# Mutating a nanobody against a Post-SET domain-containing protein

The starting design is a 123-residue nanobody that lays its CDR3 loop along a strand of the target, a Post-SET domain-containing protein from unclassified Lavidaviridae. All structures and outcomes here are computed predictions, with no laboratory measurement behind them.

Target sequence, possibly one domain of the protein: MRLVDVKPSTSKGKKYMAKFCECDGESKCKGKLVHFGLAGSQTYLDHHDKVKRENYLKRHAKNENWNNPMSRGALSKWLLWGNSTSLNENIKEFKRKFDC

Starting nanobody: QVQLQESGGGLVQAGDSLRLSCAASGRTSGIFGMGWFRQAPGKEREFVAASDWTIKYADSVKGRFTISRNNAKNTVYLQMNSLKPEDTAVYYCVAEVILGPDDDDVKEWENYWGQGTQVTVSS

Predicted starting complex, target first:
Amino acid sequence: MRLVDVKPSTSKGKKYMAKFCECDGESKCKGKLVHFGLAGSQTYLDHHDKVKRENYLKRHAKNENWNNPMSRGALSKWLLWGNSTSLNENIKEFKRKFDC
Amino acid sequence: QVQLQESGGGLVQAGDSLRLSCAASGRTSGIFGMGWFRQAPGKEREFVAASDWTIKYADSVKGRFTISRNNAKNTVYLQMNSLKPEDTAVYYCVAEVILGPDDDDVKEWENYWGQGTQVTVSS
Repeated sequence: MRLVDVKPSTSKGKKYMAKFCECDGESKCKGKLVHFGLAGSQTYLDHHDKVKRENYLKRHAKNENWNNPMSRGALSKWLLWGNSTSLNENIKEFKRKFDC
Repeated sequence: QVQLQESGGGLVQAGDSLRLSCAASGRTSGIFGMGWFRQAPGKEREFVAASDWTIKYADSVKGRFTISRNNAKNTVYLQMNSLKPEDTAVYYCVAEVILGPDDDDVKEWENYWGQGTQVTVSS
């Protein structure tokens, strides 16, 4: 699976949706659509606070698999609480790490 | 489950315009995006334009082609201006459809394809 797009979620209560495509298919053949992030919450993209980011990572590491790129926890960790406060930069890093 | 019917193809001269249409029917409630691909003879199918929650174009058509949608009619359009012989291809409509119930945070999706419409641009 490769990440092809991240947009505002169409699901109530969710902040974003990630669109994944199969790696060996034609463009847009089939894949998964994952809704993630809590609507109305602030993330590292919003507050830029490294201490809040570190506390988020400590709380969530125990119960989430950040090596499964299609999990909600991994998407939130890498995209919303990632190394950058820029969503686009975090998307580039995510794709480099997990795309086919 | 979703049927797509393209129309508006034909033979034109370089510099002319054409407008393609694609109407979706069947179980259309799960459609979240529509777009266009094309395939020239001896080439792989290539992306042209998509309209889901944003609009995207292939670099080769930017500024010349415009995608639009009428969601009430489940119809997508491709306005093709300043046509070139390189634009000669079969143009396929595609619909992106969510499968399964809305109560999951992870949904399957897949493409549905039209039969294609021929566009031929003579020099």

Numbering is sequential along each chain rather than by an antibody scheme. The binder's Asp105, Lys107, Trp109 and Asn111 form backbone hydrogen bonds with the target's His35, Leu33, Gly31 and Cys29, respectively. In CDR2, Trp53 rests against target Lys7 and Met17. Every mutation is in the binder, and each round is compared with the reference, the best design so far.

## Round 1

Q: What follows from p.Asp105Thr and p.Asn111Leu in CDR3?

A: The pair is predicted to be deleterious. Asp105 forms salt bridges with target Lys14 and Arg72, which uncharged threonine cannot do, while Asn111 bonds to target Cys29 through its backbone. The variant cannot be placed reliably, so the lost charge is only a possible cause.

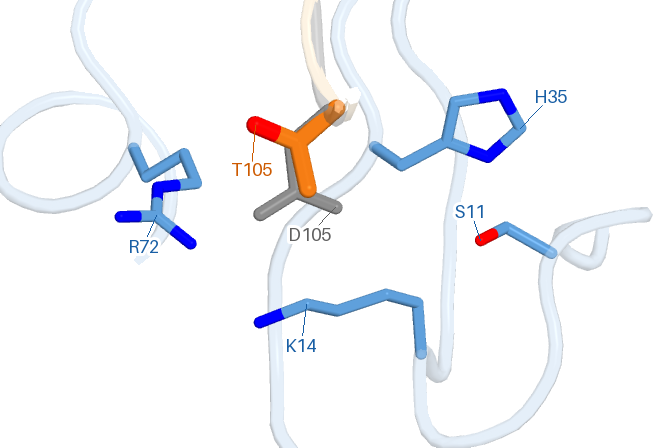
The site of p.Asp105Thr, with the old side chain in gray, the new one in orange, and target Ser11, Lys14, His35 and Arg72 in blue. Each close-up shows one of several predicted models, with close polar atoms joined by dashes; the text counts only contacts that most of the models share.

## Round 2

Q: How does p.Trp53Asp fare together with p.Asp105Asn?

A: The predicted effect is neutral, and the reference stands. Asn105 gives up the salt bridges but keeps its backbone bond to target His35 and its contact with Arg72. Asp53 only grazes target Lys7 and Pro8, while the binder's Phe32 gains contact with Lys7 and Thr10. Asparagine's similar shape may let it stand in for aspartate.

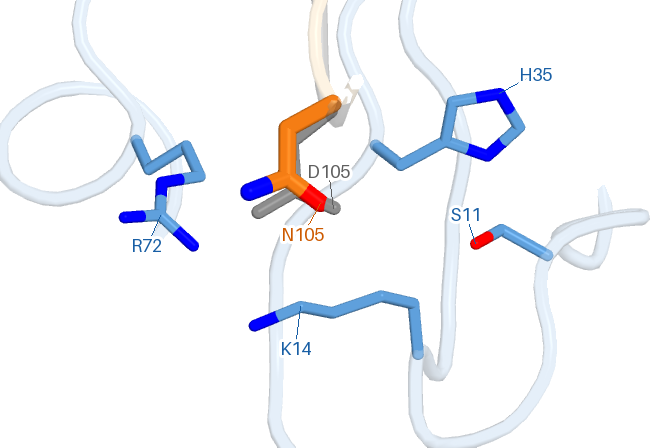
The p.Asp105Asn mutation beside target Ser11, Lys14, His35 and Arg72.

## Round 3

Q: What happens with the neighbouring mutations p.Asp105Leu and p.Val106His?

A: The modelled interaction gets weaker. Leucine offers nothing polar to target Lys14 and Arg72, and histidine replaces a small hydrophobic side chain that rests on target Val34. Either could be a poor fit, but no dependable pose emerges to tell them apart.

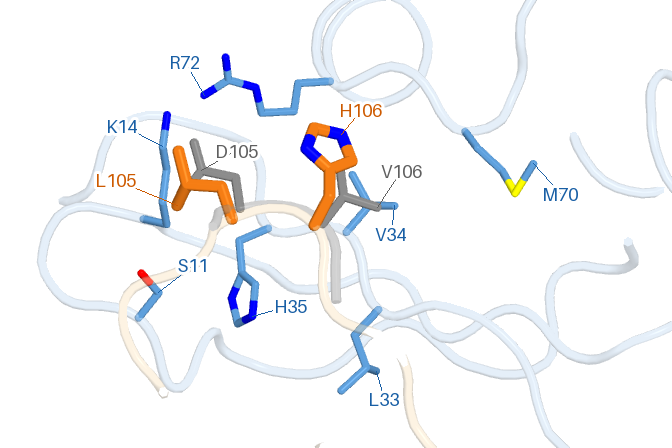
The p.Asp105Leu and p.Val106His mutations near target Lys14, Val34, His35 and Arg72.

## Round 4

Q: What is the effect of p.Glu108Pro with p.Trp109Phe?

A: This combination is predicted to be neutral and is not kept. Pro108 loses the salt bridge to target Lys32. Phe109 forfeits tryptophan's contact with target Cys21 and its hydrogen bonds to the Phe20 and Lys32 backbones, yet still lies against Lys19 and the stretch from Cys29 to Leu33. An aromatic ring seems to do most of the job.

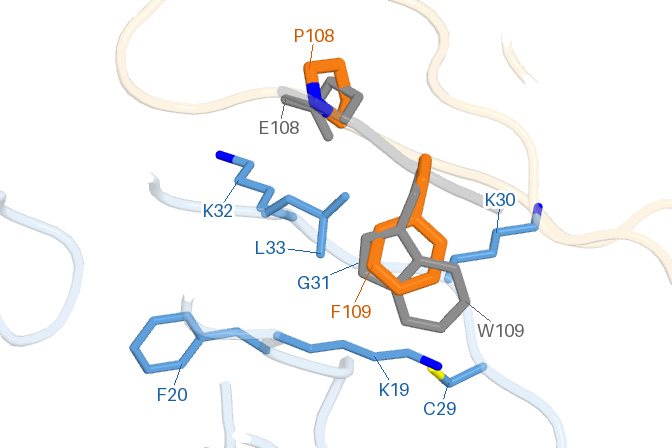
The p.Trp109Phe and p.Glu108Pro mutations with target Lys19, Phe20 and Cys29 through Leu33.

## Round 5

Q: How does CDR2 respond to p.Ala50Asp and p.Trp53Arg?

A: The prediction is deleterious. Ala50 has no steady contact with the target, so aspartate there might disturb the nanobody itself. Arg53 brings positive charge to a position that touches target Lys7. Both explanations are tentative, since the variant's placement is uncertain.

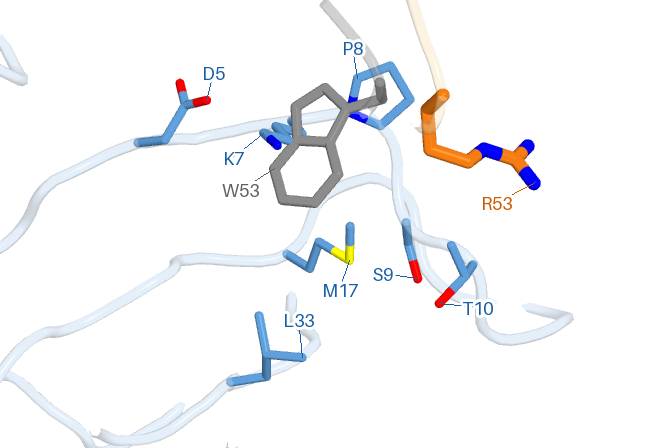
The p.Trp53Arg mutation near target Asp5, Lys7, Pro8 and Met17.

## Round 6

Q: What do p.Ile98Val and p.Asn111Leu do together?

A: The modelled interaction stays about as strong, so the reference is unchanged. Val98 still meets target Leu33, and Leu111 keeps the backbone bond to Cys29 while also leaning against that residue. Because leucine is tolerated here, Thr105 becomes the likelier cause of the loss in round 1.

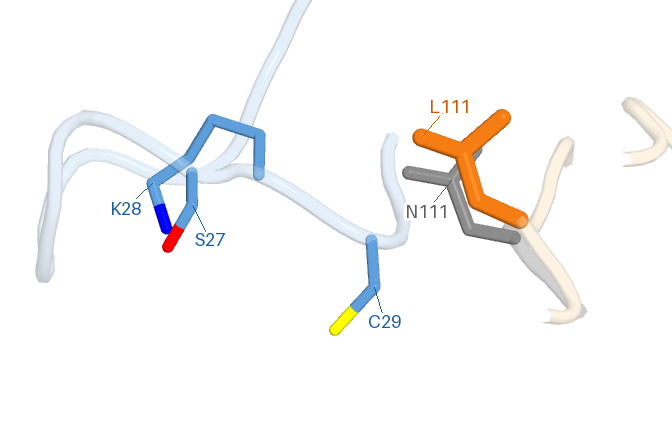
The p.Asn111Leu mutation beside target Ser27, Lys28 and Cys29.

## Round 7

Q: Where do p.Asp105Ser and p.Asn111Tyr lead?

A: They weaken the modelled interaction. Ser105 retains the backbone bond to target His35 but loses the salt bridges to Lys14 and Arg72. Tyr111 trades its backbone bond to target Cys29 for a hydrogen bond to Lys19 and contact with Lys28. Loosening both ends of the paired strand may outweigh the gains, which include a salt bridge from binder Glu96 to target Lys7.

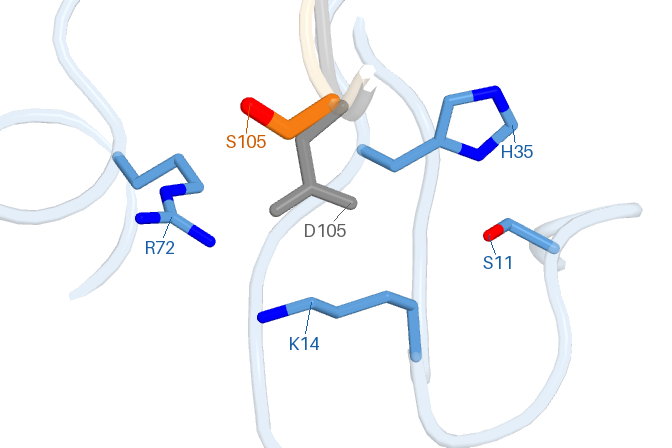
The p.Asp105Ser mutation with target Ser11, Lys14, His35 and Arg72.

## Round 8

Q: What comes of p.Phe32Met in CDR1 and p.Lys56Met in CDR2?

A: These mutations are predicted to be deleterious. Met56 cannot reproduce lysine's salt bridge to target Asp5. The binder's Phe32 has no steady target contact in the reference, though its ring might support nearby loops. With no trustworthy pose, the cause remains open.

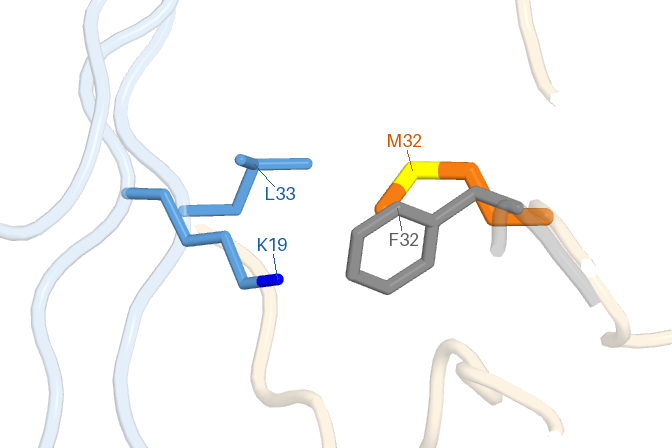
The p.Phe32Met mutation near target Lys19 and Leu33.

## Round 9

Q: What results from p.Glu110Phe and p.Asn111Asp?

A: The modelled interaction gets much weaker. In the reference, Glu110 lies against target Lys30 and Asn111 pairs with the Cys29 backbone. A rigid ring followed by a new charge may disrupt this end of CDR3, but the variant does not settle clearly enough to show it.

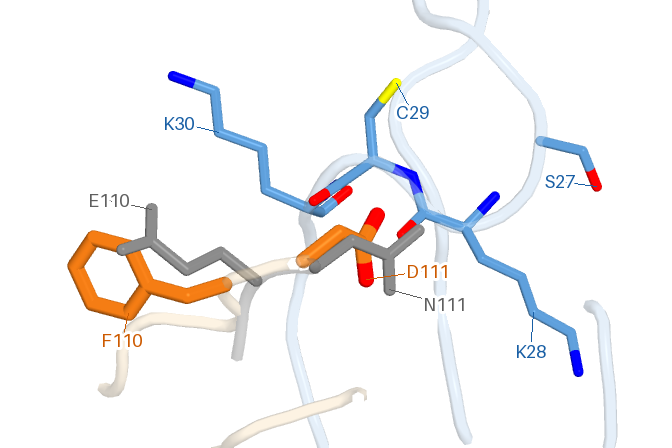
The p.Asn111Asp and p.Glu110Phe variant laid onto the earlier design's pose, with target Ser27 through Lys30.

## Round 10

Q: How do p.Lys56Ala and p.Val106Ile compare with the reference?

A: Predicted binding is weaker. Alanine removes the salt bridge to target Asp5, and isoleucine adds bulk where Val106 meets target Val34. No reliable complex is obtained. Each position has now changed in two deleterious pairs, but neither has changed alone.

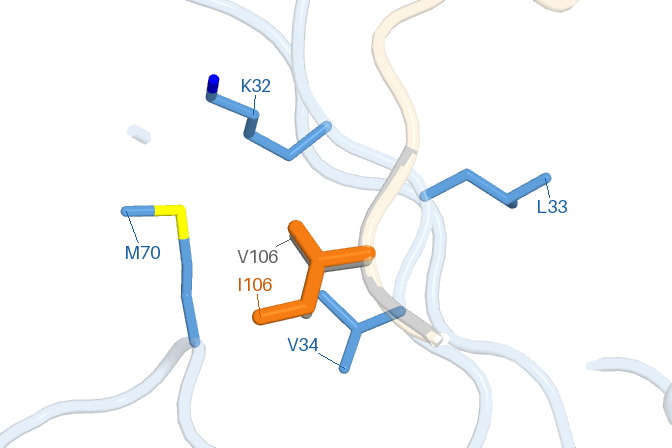
The p.Val106Ile mutation beside target Lys32, Leu33, Val34 and Met70.

## Round 11

Q: What do p.Lys107Glu and p.Glu108Asp bring to CDR3?

A: The pair is predicted to be beneficial and becomes the reference. Glu107 keeps the backbone bond to target Leu33 and adds a hydrogen bond to His35, while Asp108 preserves the salt bridge to Lys32. The binder's Phe32 also gains contact with Leu33. Removing a positive charge plausibly suits this lysine-rich surface.

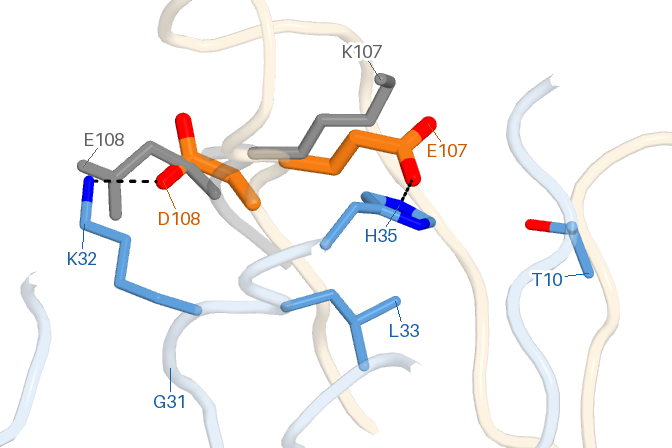
The p.Lys107Glu and p.Glu108Asp mutations with target Thr10, Lys32, Leu33 and His35.

## Round 12

Q: How does the design take p.Glu110Leu and p.Asn111Tyr?

A: The predicted effect is deleterious. Leu110 still rests on target Lys30, but Tyr111 touches Cys29 without the backbone bond. Binder Phe32 and Trp53 also lose contact with target Lys19 and Thr10, respectively. Tyrosine lacks the same bond in round 7, suggesting that its bulk displaces the backbone.

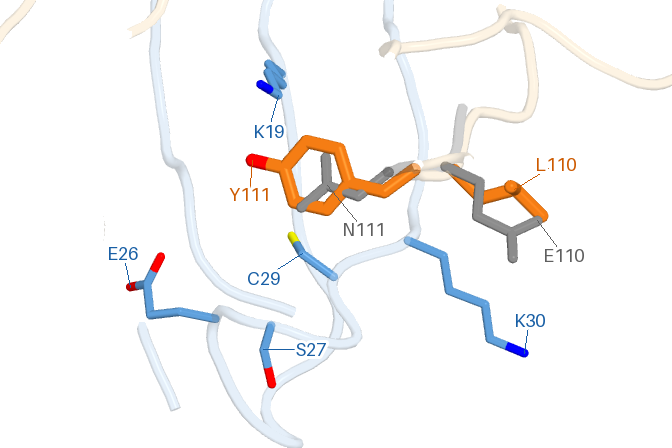
The p.Asn111Tyr and p.Glu110Leu mutations near target Lys19, Ser27, Cys29 and Lys30.

## Round 13

Q: What happens under p.Trp109Gln and p.Asn111His?

A: This pair is predicted to be strongly deleterious, and its pose is unresolved. Trp109 spreads across target Lys19, Cys21, Cys29 and Gly31 through Leu33, a surface that slender, polar glutamine is unlikely to cover. Histidine may contribute by unsettling the backbone bond to Cys29.

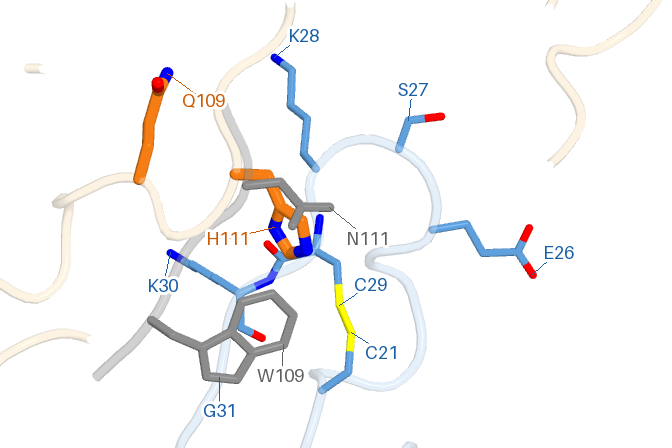
The p.Trp109Gln and p.Asn111His variant laid onto the earlier design's pose, with target Cys21 and Glu26 through Gly31.

## Round 14

Q: What is the outcome of p.Trp109Asp with p.Glu110Gln?

A: The modelled interaction weakens sharply, leaving no credible placement. Gln110 is a modest change beside target Lys30, whereas Asp109 removes the broad ring, and nearby target lysines apparently do not compensate. Together with rounds 4 and 13, this points to a need for an aromatic side chain at 109.

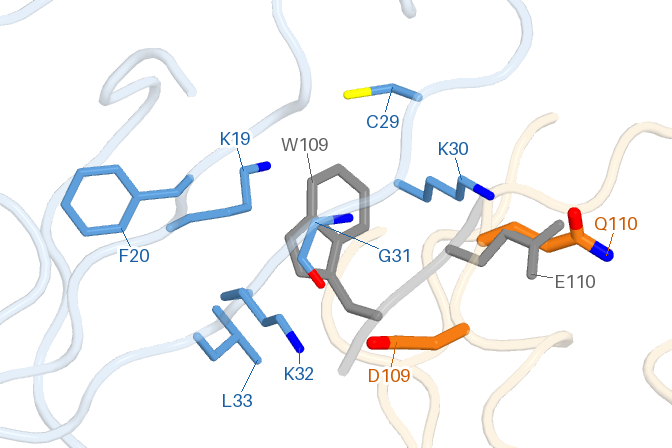
The p.Trp109Asp and p.Glu110Gln variant laid onto the earlier design's pose, with target Lys19, Phe20 and Cys29 through Leu33.

## Round 15

Q: How do p.Ile98Pro and p.Asp105Gly affect the design?

A: They are predicted to be highly deleterious. Ile98 contacts target Leu33, and Asp105 engages Lys14, His35 and Arg72. Proline constrains the backbone, while glycine loosens it and removes the side chain, so CDR3 may lose its shape. The pose is too uncertain to confirm this.

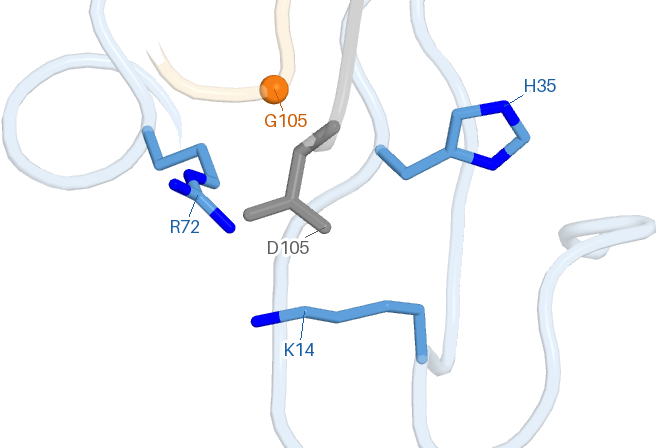
The p.Asp105Gly mutation beside target Lys14, His35 and Arg72.

## Round 16

Q: What follows from p.Trp53Val and p.Glu110Met?

A: The modelled interaction gets stronger, and both mutations are carried forward. Val53 sits against target Lys7 and Pro8, leaving Thr10 and Met17, while Met110 keeps the contact with Lys30. Binder Asn111 gains hydrogen bonds to the target's Ser27 and Cys29 backbones and touches Lys28. The smaller residue at 53 may let the nanobody reseat, although the mutations are not separated. Binder Lys56 loses its salt bridge to target Asp5, so that bridge appears dispensable.

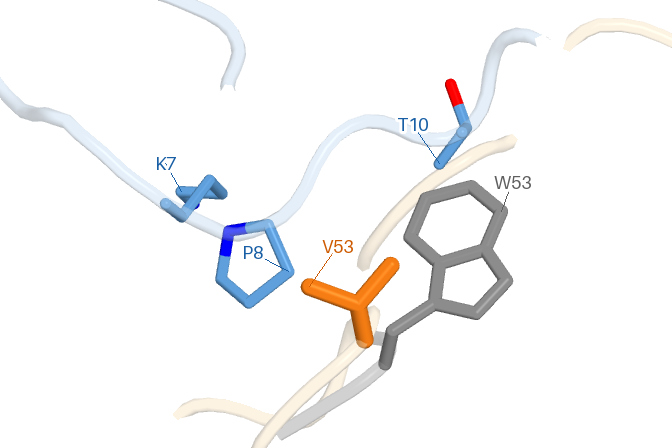
The p.Trp53Val mutation near target Lys7, Pro8 and Thr10, with the old binder laid onto the new pose.

## Round 17

Q: What is the effect of p.Glu107Val and p.Asp108Ile?

A: The pair is predicted to be beneficial and gives a new reference. Val107 loses the hydrogen bond to target His35 but keeps the backbone bond to Leu33 and now nestles against it, as binder Ile98 loses that contact. Ile108 gives up the salt bridge to target Lys32 and only brushes Lys30 and Gly31. The contacts explain the gain only partly, and the preference of both β-branched residues for strands may help.

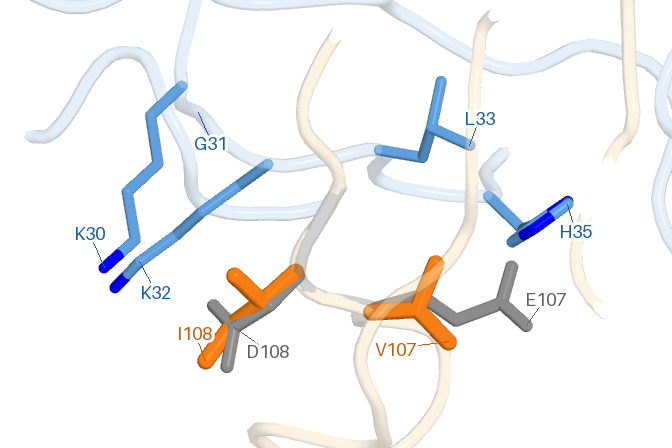
The p.Glu107Val and p.Asp108Ile mutations along target Lys30 through Leu33 and His35.

## Round 18

Q: What do p.Phe32Ile and p.Glu96Gln do?

A: Predicted binding becomes far weaker, and the reference is retained. The binder's Phe32 lies against target Lys19 and Leu33, whereas Ile32 hardly reaches Leu33. Gln96 replaces a salt bridge to Lys19 with a hydrogen bond and packing, and binder Asn111 loses its hold on target Ser27 and Lys28. The ring and the charge may both help secure Lys19, but their shares are unknown.

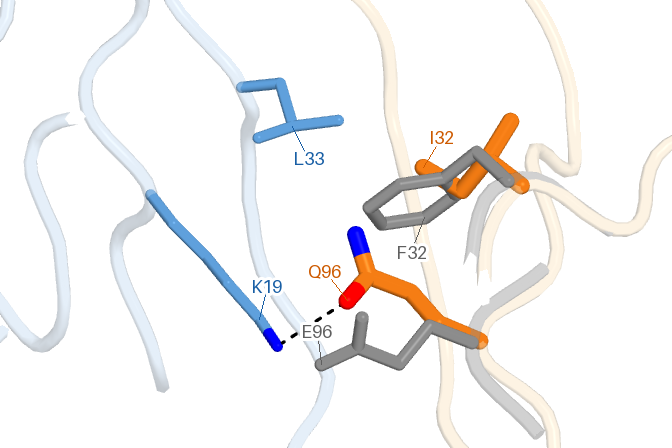
The p.Glu96Gln and p.Phe32Ile mutations beside target Lys19 and Leu33.

## What the predictions favor

The best design comes from round 17 and differs from the start by p.Trp53Val, p.Lys107Val, p.Glu108Ile and p.Glu110Met. It is predicted to bind far better than the start, with a confidently modelled interface.

Final sequence: QVQLQESGGGLVQAGDSLRLSCAASGRTSGIFGMGWFRQAPGKEREFVAASDVTIKYADSVKGRFTISRNNAKNTVYLQMNSLKPEDTAVYYCVAEVILGPDDDDVVIWMNYWGQGTQVTVSS

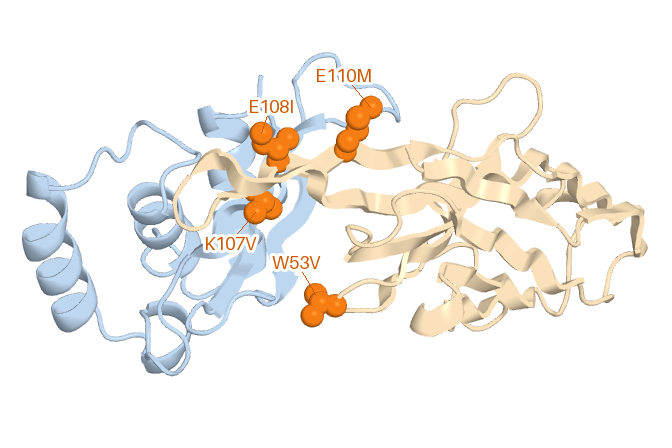
The final complex, with the target in pale blue, the binder in pale orange and the side chains that differ from the start as orange spheres.

The predictions favor a CDR3 that pairs with the target from Cys29 to His35 through the backbones of binder positions 105, 107, 109 and 111. Position 109 wants an aromatic ring, tryptophan or phenylalanine. Position 105 suits aspartate, facing target Lys14 and Arg72, with asparagine the only replacement tolerated. At 111, asparagine and leucine both preserve the backbone bond.

Between these anchors, hydrophobic side chains do well: Val106 against target Val34, Val107 against Leu33, and Met110 along Lys30. Position 108 needs no charge. In CDR2, a compact valine at 53 fits beside target Pro8. The surrounding target lysines are met by acidic binder residues, with Asp52 at Lys7, Asp102 at Lys32, and Glu96, accompanied by the ring of Phe32, at Lys19.

Since every mutation comes with a partner, the cautions are inferences. The predictions argue against small polar residues at 109, tyrosine at 111, glycine or other replacements unlike aspartate at 105, and giving up Phe32 and Glu96 together.